# Reshaping a nanobody against the regulator y4dJ

The target is y4dJ, an uncharacterized HTH-type transcriptional regulator from Sinorhizobium fredii.

Target sequence: MDMRKLVGSNFARLRREKGLTQEEVEARSGFSQQYLSSLERGRRNPTVITLYELAQALGVSHVELVTPTDETPFGTR

Starting nanobody: QWQLVESGGGLVQAGGSLRLSCTASGFTVSSNWMAWYRQTAGNEREWVAFILPNGRTKYAKSVKGRFTISRDNAKNTVYLQMNSLKPEDTAVYYCATDLIPPGGLRGTTYWGQGTPVTVSS

The site has two parts. The target's helical stretch from Glu23 to Ser29 meets the nanobody's Trp33, Tyr37, Trp47, Phe50, Leu52 and Lys58, while the target's Gly59 to Glu64, a loop leading into a helix, lies against CDR3. Numbering is sequential along each chain and follows no antibody scheme. All structures and binding effects here are computed, not measured.

## 1. T28P

The nanobody's Thr28, in CDR1, has no lasting contact with the target. Set against the starting design, our first running best, the mutant is predicted to bind equally well and is not kept.

Pro28 makes no steady contact either. Hydrogen bonds from the nanobody's Ser31 and Trp33 to target Gln56 disappear, while framework Tyr37 gains packing against target Glu24. Either those bonds matter little or the packing compensates.

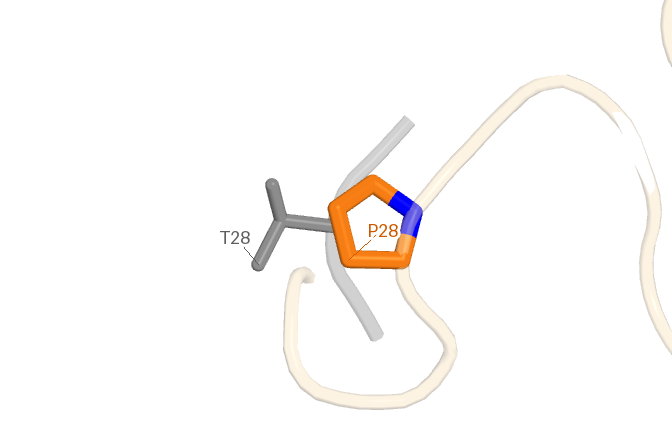
T28P, with the old side chain gray and the new one orange; target residues, blue in other close-ups, are too distant to appear. The close-ups each come from a single predicted structure, whose polar contacts are dashed; some don't hold up in repeat predictions, and the text doesn't count them.

## 2. R56K and D98M

Arg56 in CDR2 only grazes target Gly30. Asp98 in CDR3 forms a salt bridge with target Arg28 and a hydrogen bond to the backbone of target Gly59. With these substitutions, predicted affinity falls.

The mutant cannot be placed reliably on the target. Removing the negative charge beside Arg28 is a plausible cause, though the two changes are not separated here.

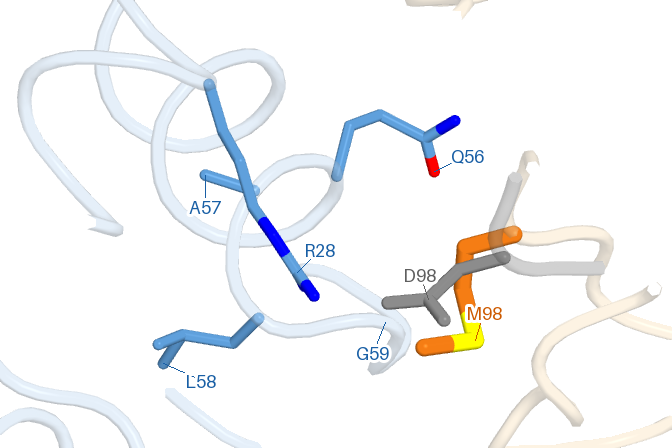
D98M beside target Arg28 and Gln56 to Gly59.

## 3. S31W and F50N

Ser31 in CDR1 hydrogen-bonds through its backbone to target Gln56, and Phe50 in CDR2 rests on target Ala27 and Arg28. The pair seems to hurt modelled binding badly.

No trustworthy complex emerges. A small amide would give up the ring's broad nonpolar face, and tryptophan adds considerable bulk to CDR1, so either could be responsible.

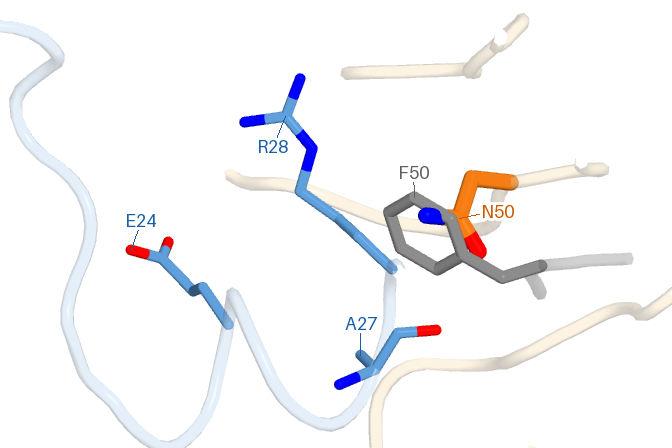
F50N with target Glu24, Ala27 and Arg28.

## 4. K58R and D98E

Lys58 in CDR2 pairs with target Glu26 and touches target Ala27, while the nanobody's Asp98 pairs with target Arg28. The prediction for this mutant is weaker binding.

Its position on the target is uncertain, so contacts offer no explanation. Both charges are conserved, which points to side-chain reach or shape at one or both positions.

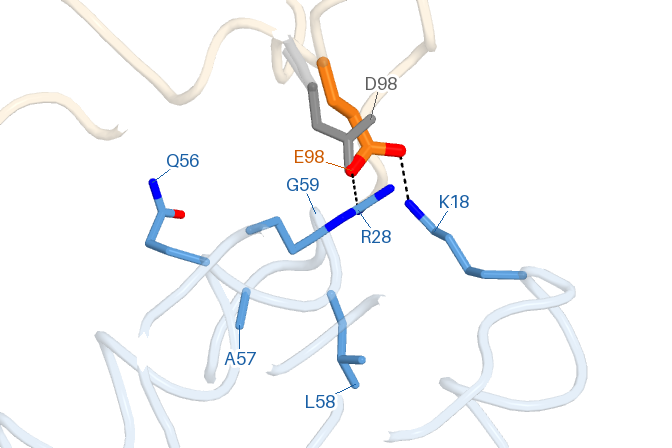
D98E with target Lys18, Arg28 and Gln56 to Gly59.

## 5. N32K and F50W

Asn32 in CDR1 just brushes target Gln56, and the nanobody's Phe50 covers target Ala27 and Arg28. Compared with the running best, this mutant is predicted to be a far weaker binder.

There is no dependable binding geometry. The larger indole may not fit against the helix, although the new charge in CDR1 could also contribute.

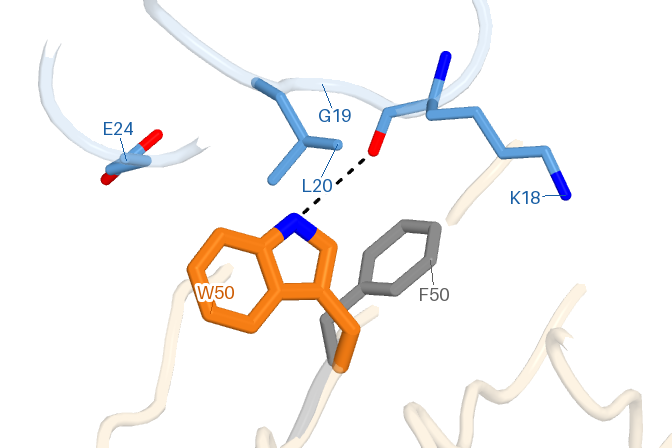
F50W near target Lys18, Gly19, Leu20 and Glu24, with the old binder laid onto the new pose.

## 6. K58Y and L105R

The nanobody's Lys58 holds its salt bridge to target Glu26. Leu105 in CDR3 lies against target Ser61, Val63 and Glu64, with a main-chain hydrogen bond to Ser61. These substitutions raise predicted affinity, and both are carried forward.

Tyr58 gives up the salt bridge and lies on target Ala27 and Gly30, small residues that plausibly let a flat ring come close. Arg105 keeps leucine's contacts and brings a positive charge near Glu64. The nanobody's Tyr37 and Phe50 now press against target Glu24, while the hydrogen bonds to target Gln56 are lost. This mutant alone cannot apportion the credit.

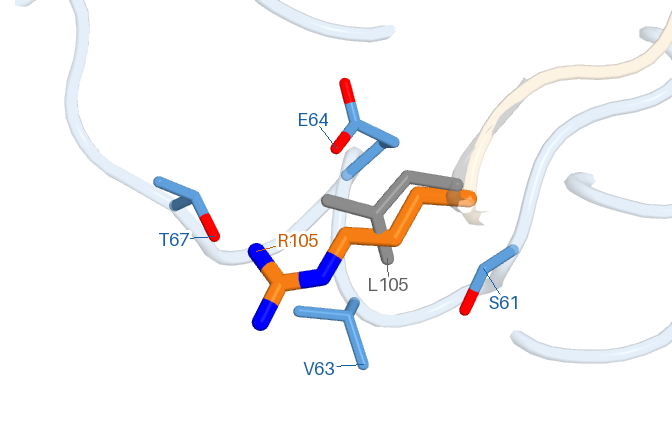
L105R with target Ser61, Val63, Glu64 and Thr67.

## 7. D98E and G104S

In CDR3, Asp98 pairs with target Arg28 and touches target Gly59, while Gly104 has no steady partner. The substitutions appear to help computed binding, and both join the running best.

Glu98 now bridges target Lys18 as well as Arg28, presumably through the reach of its extra methylene. Ser104 only skims target Ser61. Elsewhere on the nanobody, Tyr58 gains contact with target Glu26, while Tyr37 and Gly107 lose their hydrogen bonds to target Arg28 and Lys18, respectively. The added salt bridge is an attractive explanation, but serine could also help by restraining the loop.

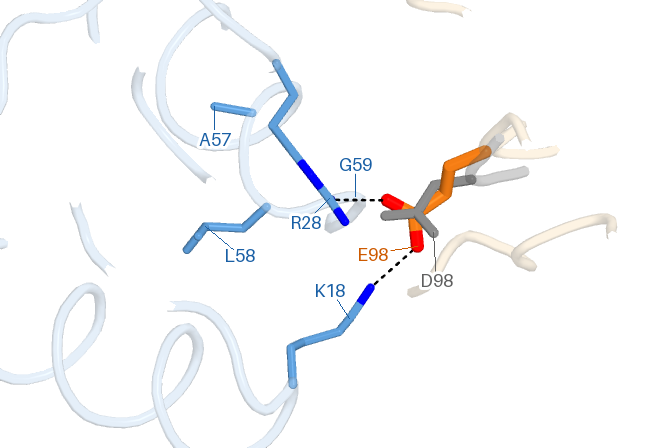
D98E with target Lys18, Arg28 and Ala57 to Gly59.

## 8. Y58V and R105I

The nanobody's Tyr58 covers target Glu26, Ala27 and Gly30. Its Arg105 bonds to the backbone of target Ser61 and by now forms a salt bridge with target Glu64. The computed verdict is much weaker binding.

No convincing arrangement is found. Both replacements are shorter and branched at the beta carbon, so either may fail to span its part of the site.

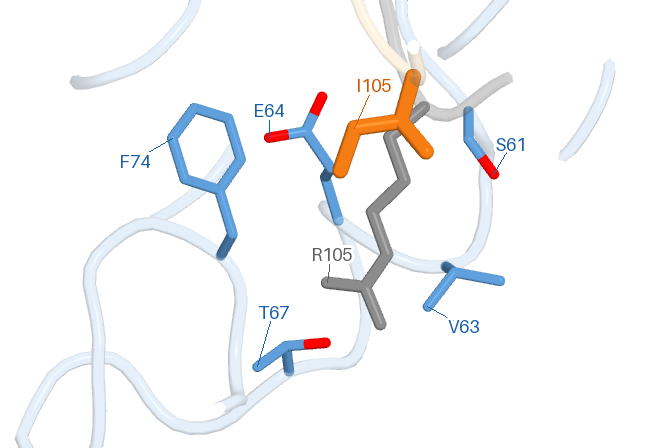
R105I with target Ser61, Val63, Glu64, Thr67 and Phe74.

## 9. F50W

The nanobody's Phe50 sits against target Glu24, Ala27 and Arg28. Next to the running best, the tryptophan mutant is expected to bind far more weakly.

The complex is too uncertain to read, but this time the loss belongs to one substitution. Being aromatic is not enough, and the space probably fits a phenyl ring closely.

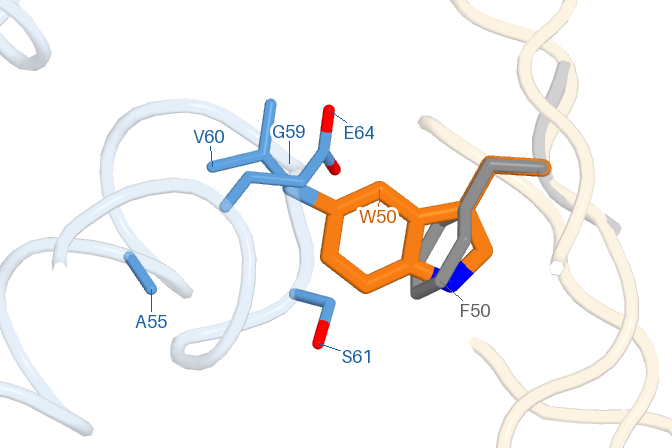
F50W near target Ala55, Gly59, Val60, Ser61 and Glu64, with the old binder laid onto the new pose.

## 10. R105Q

The nanobody's Arg105 bonds to the backbone of target Ser61, touches target Val63 and pairs with target Glu64. With glutamine, predicted affinity is essentially unchanged, and arginine stays.

Gln105 retains the main-chain bond and adds packing and another hydrogen bond to Ser61. The salt bridge goes, as does the packing of the nanobody's Glu98 on target Gly59 and of its Ile100 on target Gly59 and Val60. A positive charge thus seems dispensable here, perhaps because the new bond compensates.

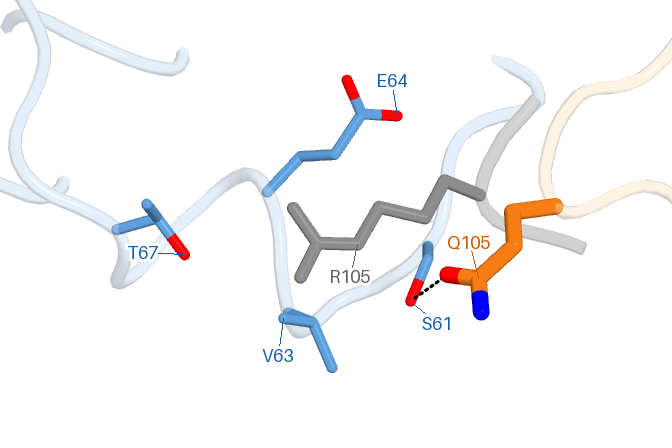
R105Q with target Ser61, Val63, Glu64 and Thr67.

## 11. W33D and G107Q

Trp33 in CDR1 leans on target Arg28, and Gly107 in CDR3 shares a main-chain hydrogen bond with target Gly59. Together the substitutions look very damaging to predicted binding.

The nanobody finds no reliable placement. Aspartate might pair with arginine but cannot replace an indole's surface, and a side chain at 107 may obstruct the close approach of the backbones. Neither effect is isolated.

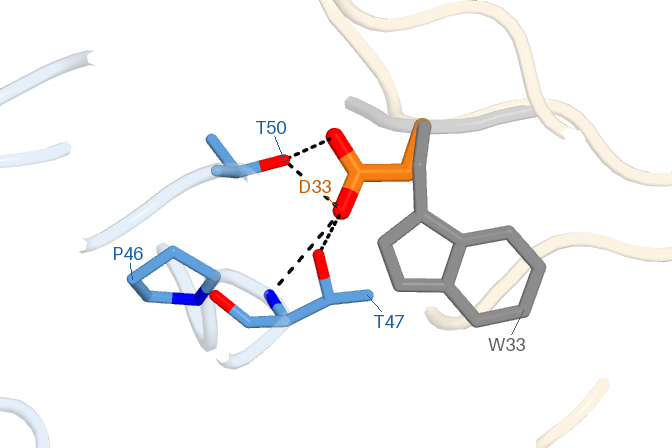
W33D near target Pro46, Thr47 and Thr50, with the old binder laid onto the new pose.

## 12. W33V and F50N

The nanobody's Trp33 and Phe50 both lie against target Arg28. For this mutant, the prediction is far poorer binding.

Its contacts cannot be assigned with confidence. Aromatic rings pack well along an arginine side chain, and removing both probably strips away much of the support around Arg28.

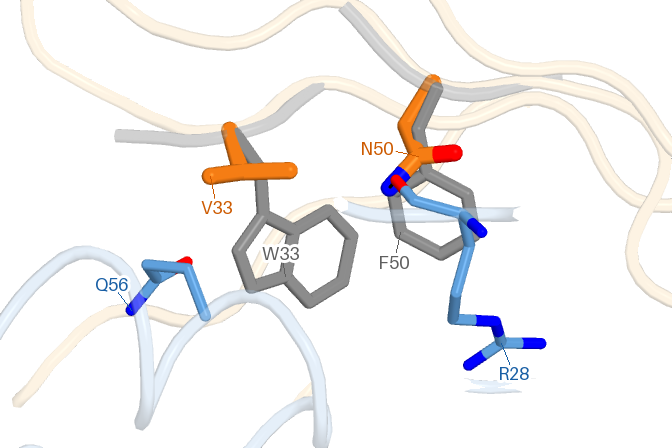
F50N and W33V near target Arg28 and Gln56, with the old binder laid onto the new pose.

## 13. R105L

This substitution restores the nanobody's original leucine where Arg105 touches target Val63 and pairs with target Glu64. Relative to the running best, the mutant is a slightly weaker binder in the model.

Leu105 keeps the backbone bond to target Ser61 and contacts Glu64 without a salt bridge, and the nanobody's Arg106 gains packing on that glutamate. Since neutral glutamine matches arginine, the mild preference seems to be for a polar side chain.

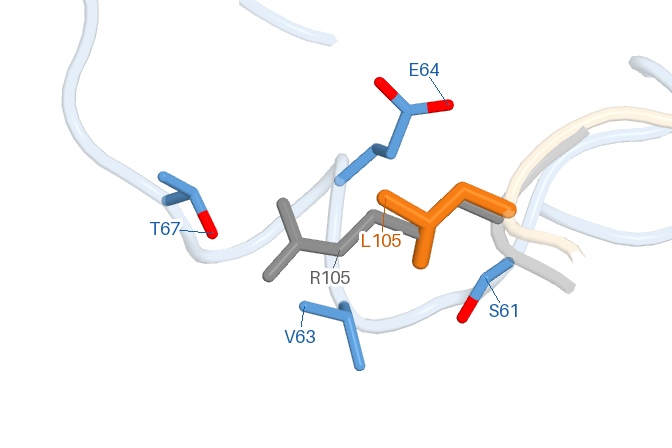
R105L with target Ser61, Val63, Glu64 and Thr67.

## 14. F50V and I100Y

The nanobody's Phe50 contacts target Glu24, Ala27 and Arg28, while Ile100 in CDR3 rests on target Gly59 and Val60. With both replaced, predicted affinity drops sharply.

The modelled complex is unreliable. Valine may leave a gap at the helix, in keeping with the other losses involving Phe50, and tyrosine may crowd the target's loop.

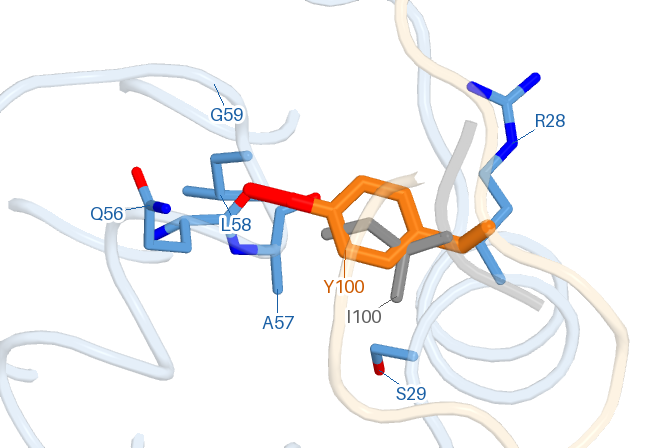
I100Y near target Arg28, Ser29 and Gln56 to Gly59, with the old binder laid onto the new pose.

## 15. Y58N

The nanobody's Tyr58 spreads across target Glu26, Ala27 and Gly30. Asparagine here seems to hurt modelled binding.

Asn58 hydrogen-bonds to the backbone of Ala27 but no longer covers Glu26 or Gly30. The nanobody's Tyr37 and Phe50 also lose packing on target Glu24, as does its Trp47 on target Glu23. The broad ring is apparently worth more than the hydrogen bond, and may help seat its neighbours.

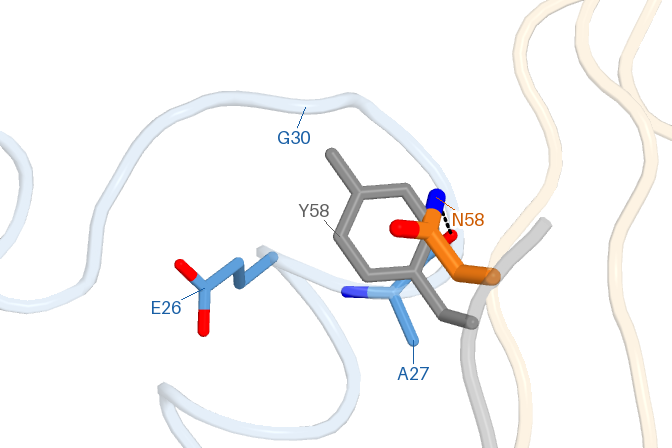
Y58N with target Glu26, Ala27 and Gly30.

## 16. R56K

In the running best, Arg56 of CDR2 has no persistent target contact. The computed call is no difference in binding, so arginine remains.

Lys56 is similarly unengaged. This tolerance suggests that D98M caused the loss in mutant 2, although the background has since changed.

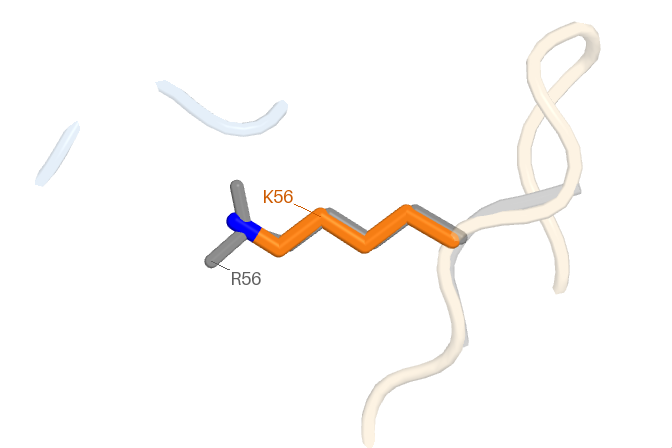
R56K, with no target residue close enough to draw.

## 17. E98D and R105L

The nanobody's Glu98 bridges target Lys18 and Arg28, and its Arg105 pairs with target Glu64. Set against the running best, the double reversion is predicted to bind more weakly.

The salt bridges from these positions to Lys18 and Glu64 vanish. The nanobody's Tyr37 and Gly107 regain hydrogen bonds to target Arg28 and Lys18, though Tyr37 loses packing on target Glu24. Because R105L alone costs only a little, the clearer loss here suggests that glutamate's reach at 98 contributes in its own right.

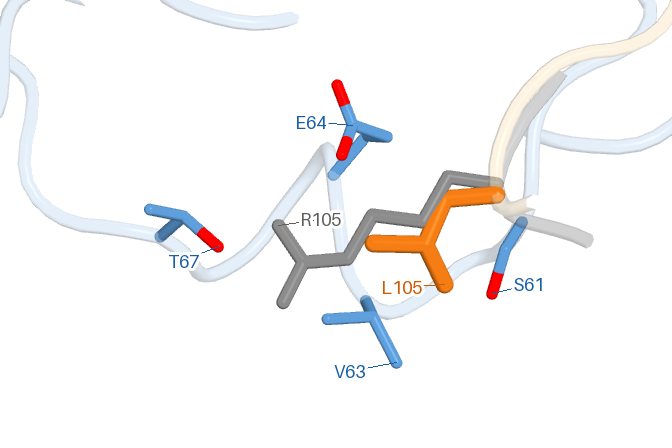
R105L in the double mutant, with target Ser61, Val63, Glu64 and Thr67.

## 18. T109E

Thr109, near the end of CDR3, makes no stable contact with the target. The substitution increases predicted affinity and is kept.

Glu109 has no steady partner on the target either, so contacts do not explain the gain. An effect on loop shape or longer-range electrostatics is possible, but speculative.

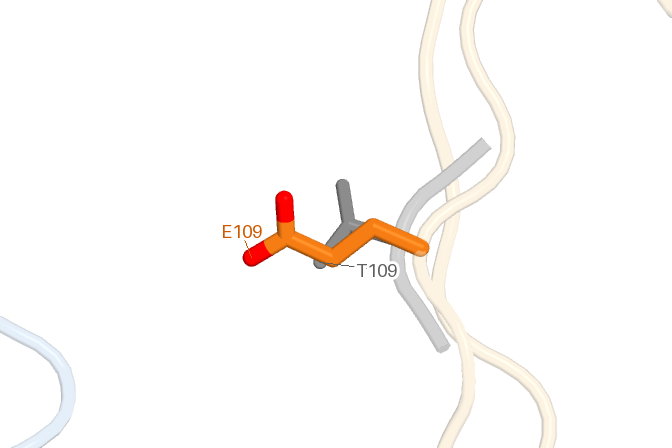
T109E, with no target residue close enough to draw.

## The best design

The best design carries K58Y, D98E, G104S, L105R and T109E. It is predicted to bind far better than the starting nanobody, with moderate confidence in the modelled interface.

Final sequence: QWQLVESGGGLVQAGGSLRLSCTASGFTVSSNWMAWYRQTAGNEREWVAFILPNGRTYYAKSVKGRFTISRDNAKNTVYLQMNSLKPEDTAVYYCATELIPPGSRRGTEYWGQGTPVTVSS

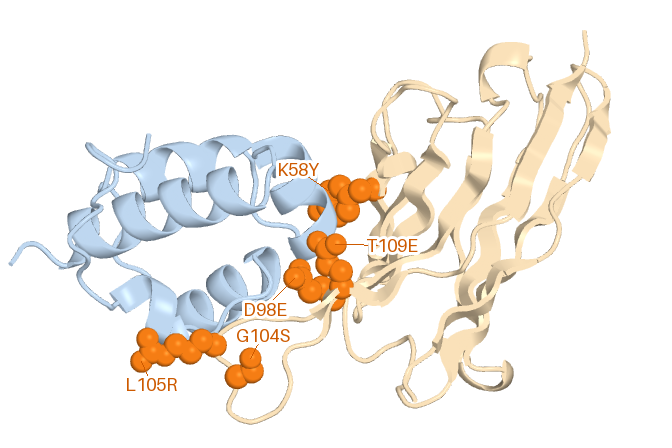
The final complex, with the target pale blue, the nanobody pale orange and side chains that differ from the start as orange spheres.

## What this target wants from a binder

Against the target's Glu23 to Gly30, the predictions favor an aromatic face built from the nanobody's Trp33, Tyr37, Trp47, Phe50 and Tyr58. Phe50 looks especially demanding: every mutant replacing it fares far worse, including tryptophan alone. At 58, tyrosine is preferred to the smaller asparagine. The case for Trp33 rests on double mutants, and Tyr37, Trp47 and the nearby Leu52 are never varied.

In CDR3, the predictions favor a glutamate at 98, long enough to reach both target Lys18 and Arg28, and a long polar side chain at 105, either arginine or glutamine. Glutamate is also favored at 109, for reasons unknown. The best design retains Ile100 and Arg106 against target Val60, along with main-chain bonds from its residues 105 and 107 to target Ser61 and Gly59.

The changes to avoid are resizing Phe50 and shrinking Tyr58. On the weaker evidence of paired substitutions, the predictions also discourage removing the nanobody's ring at 33 or its acid at 98, and adding bulk at 100 or 107.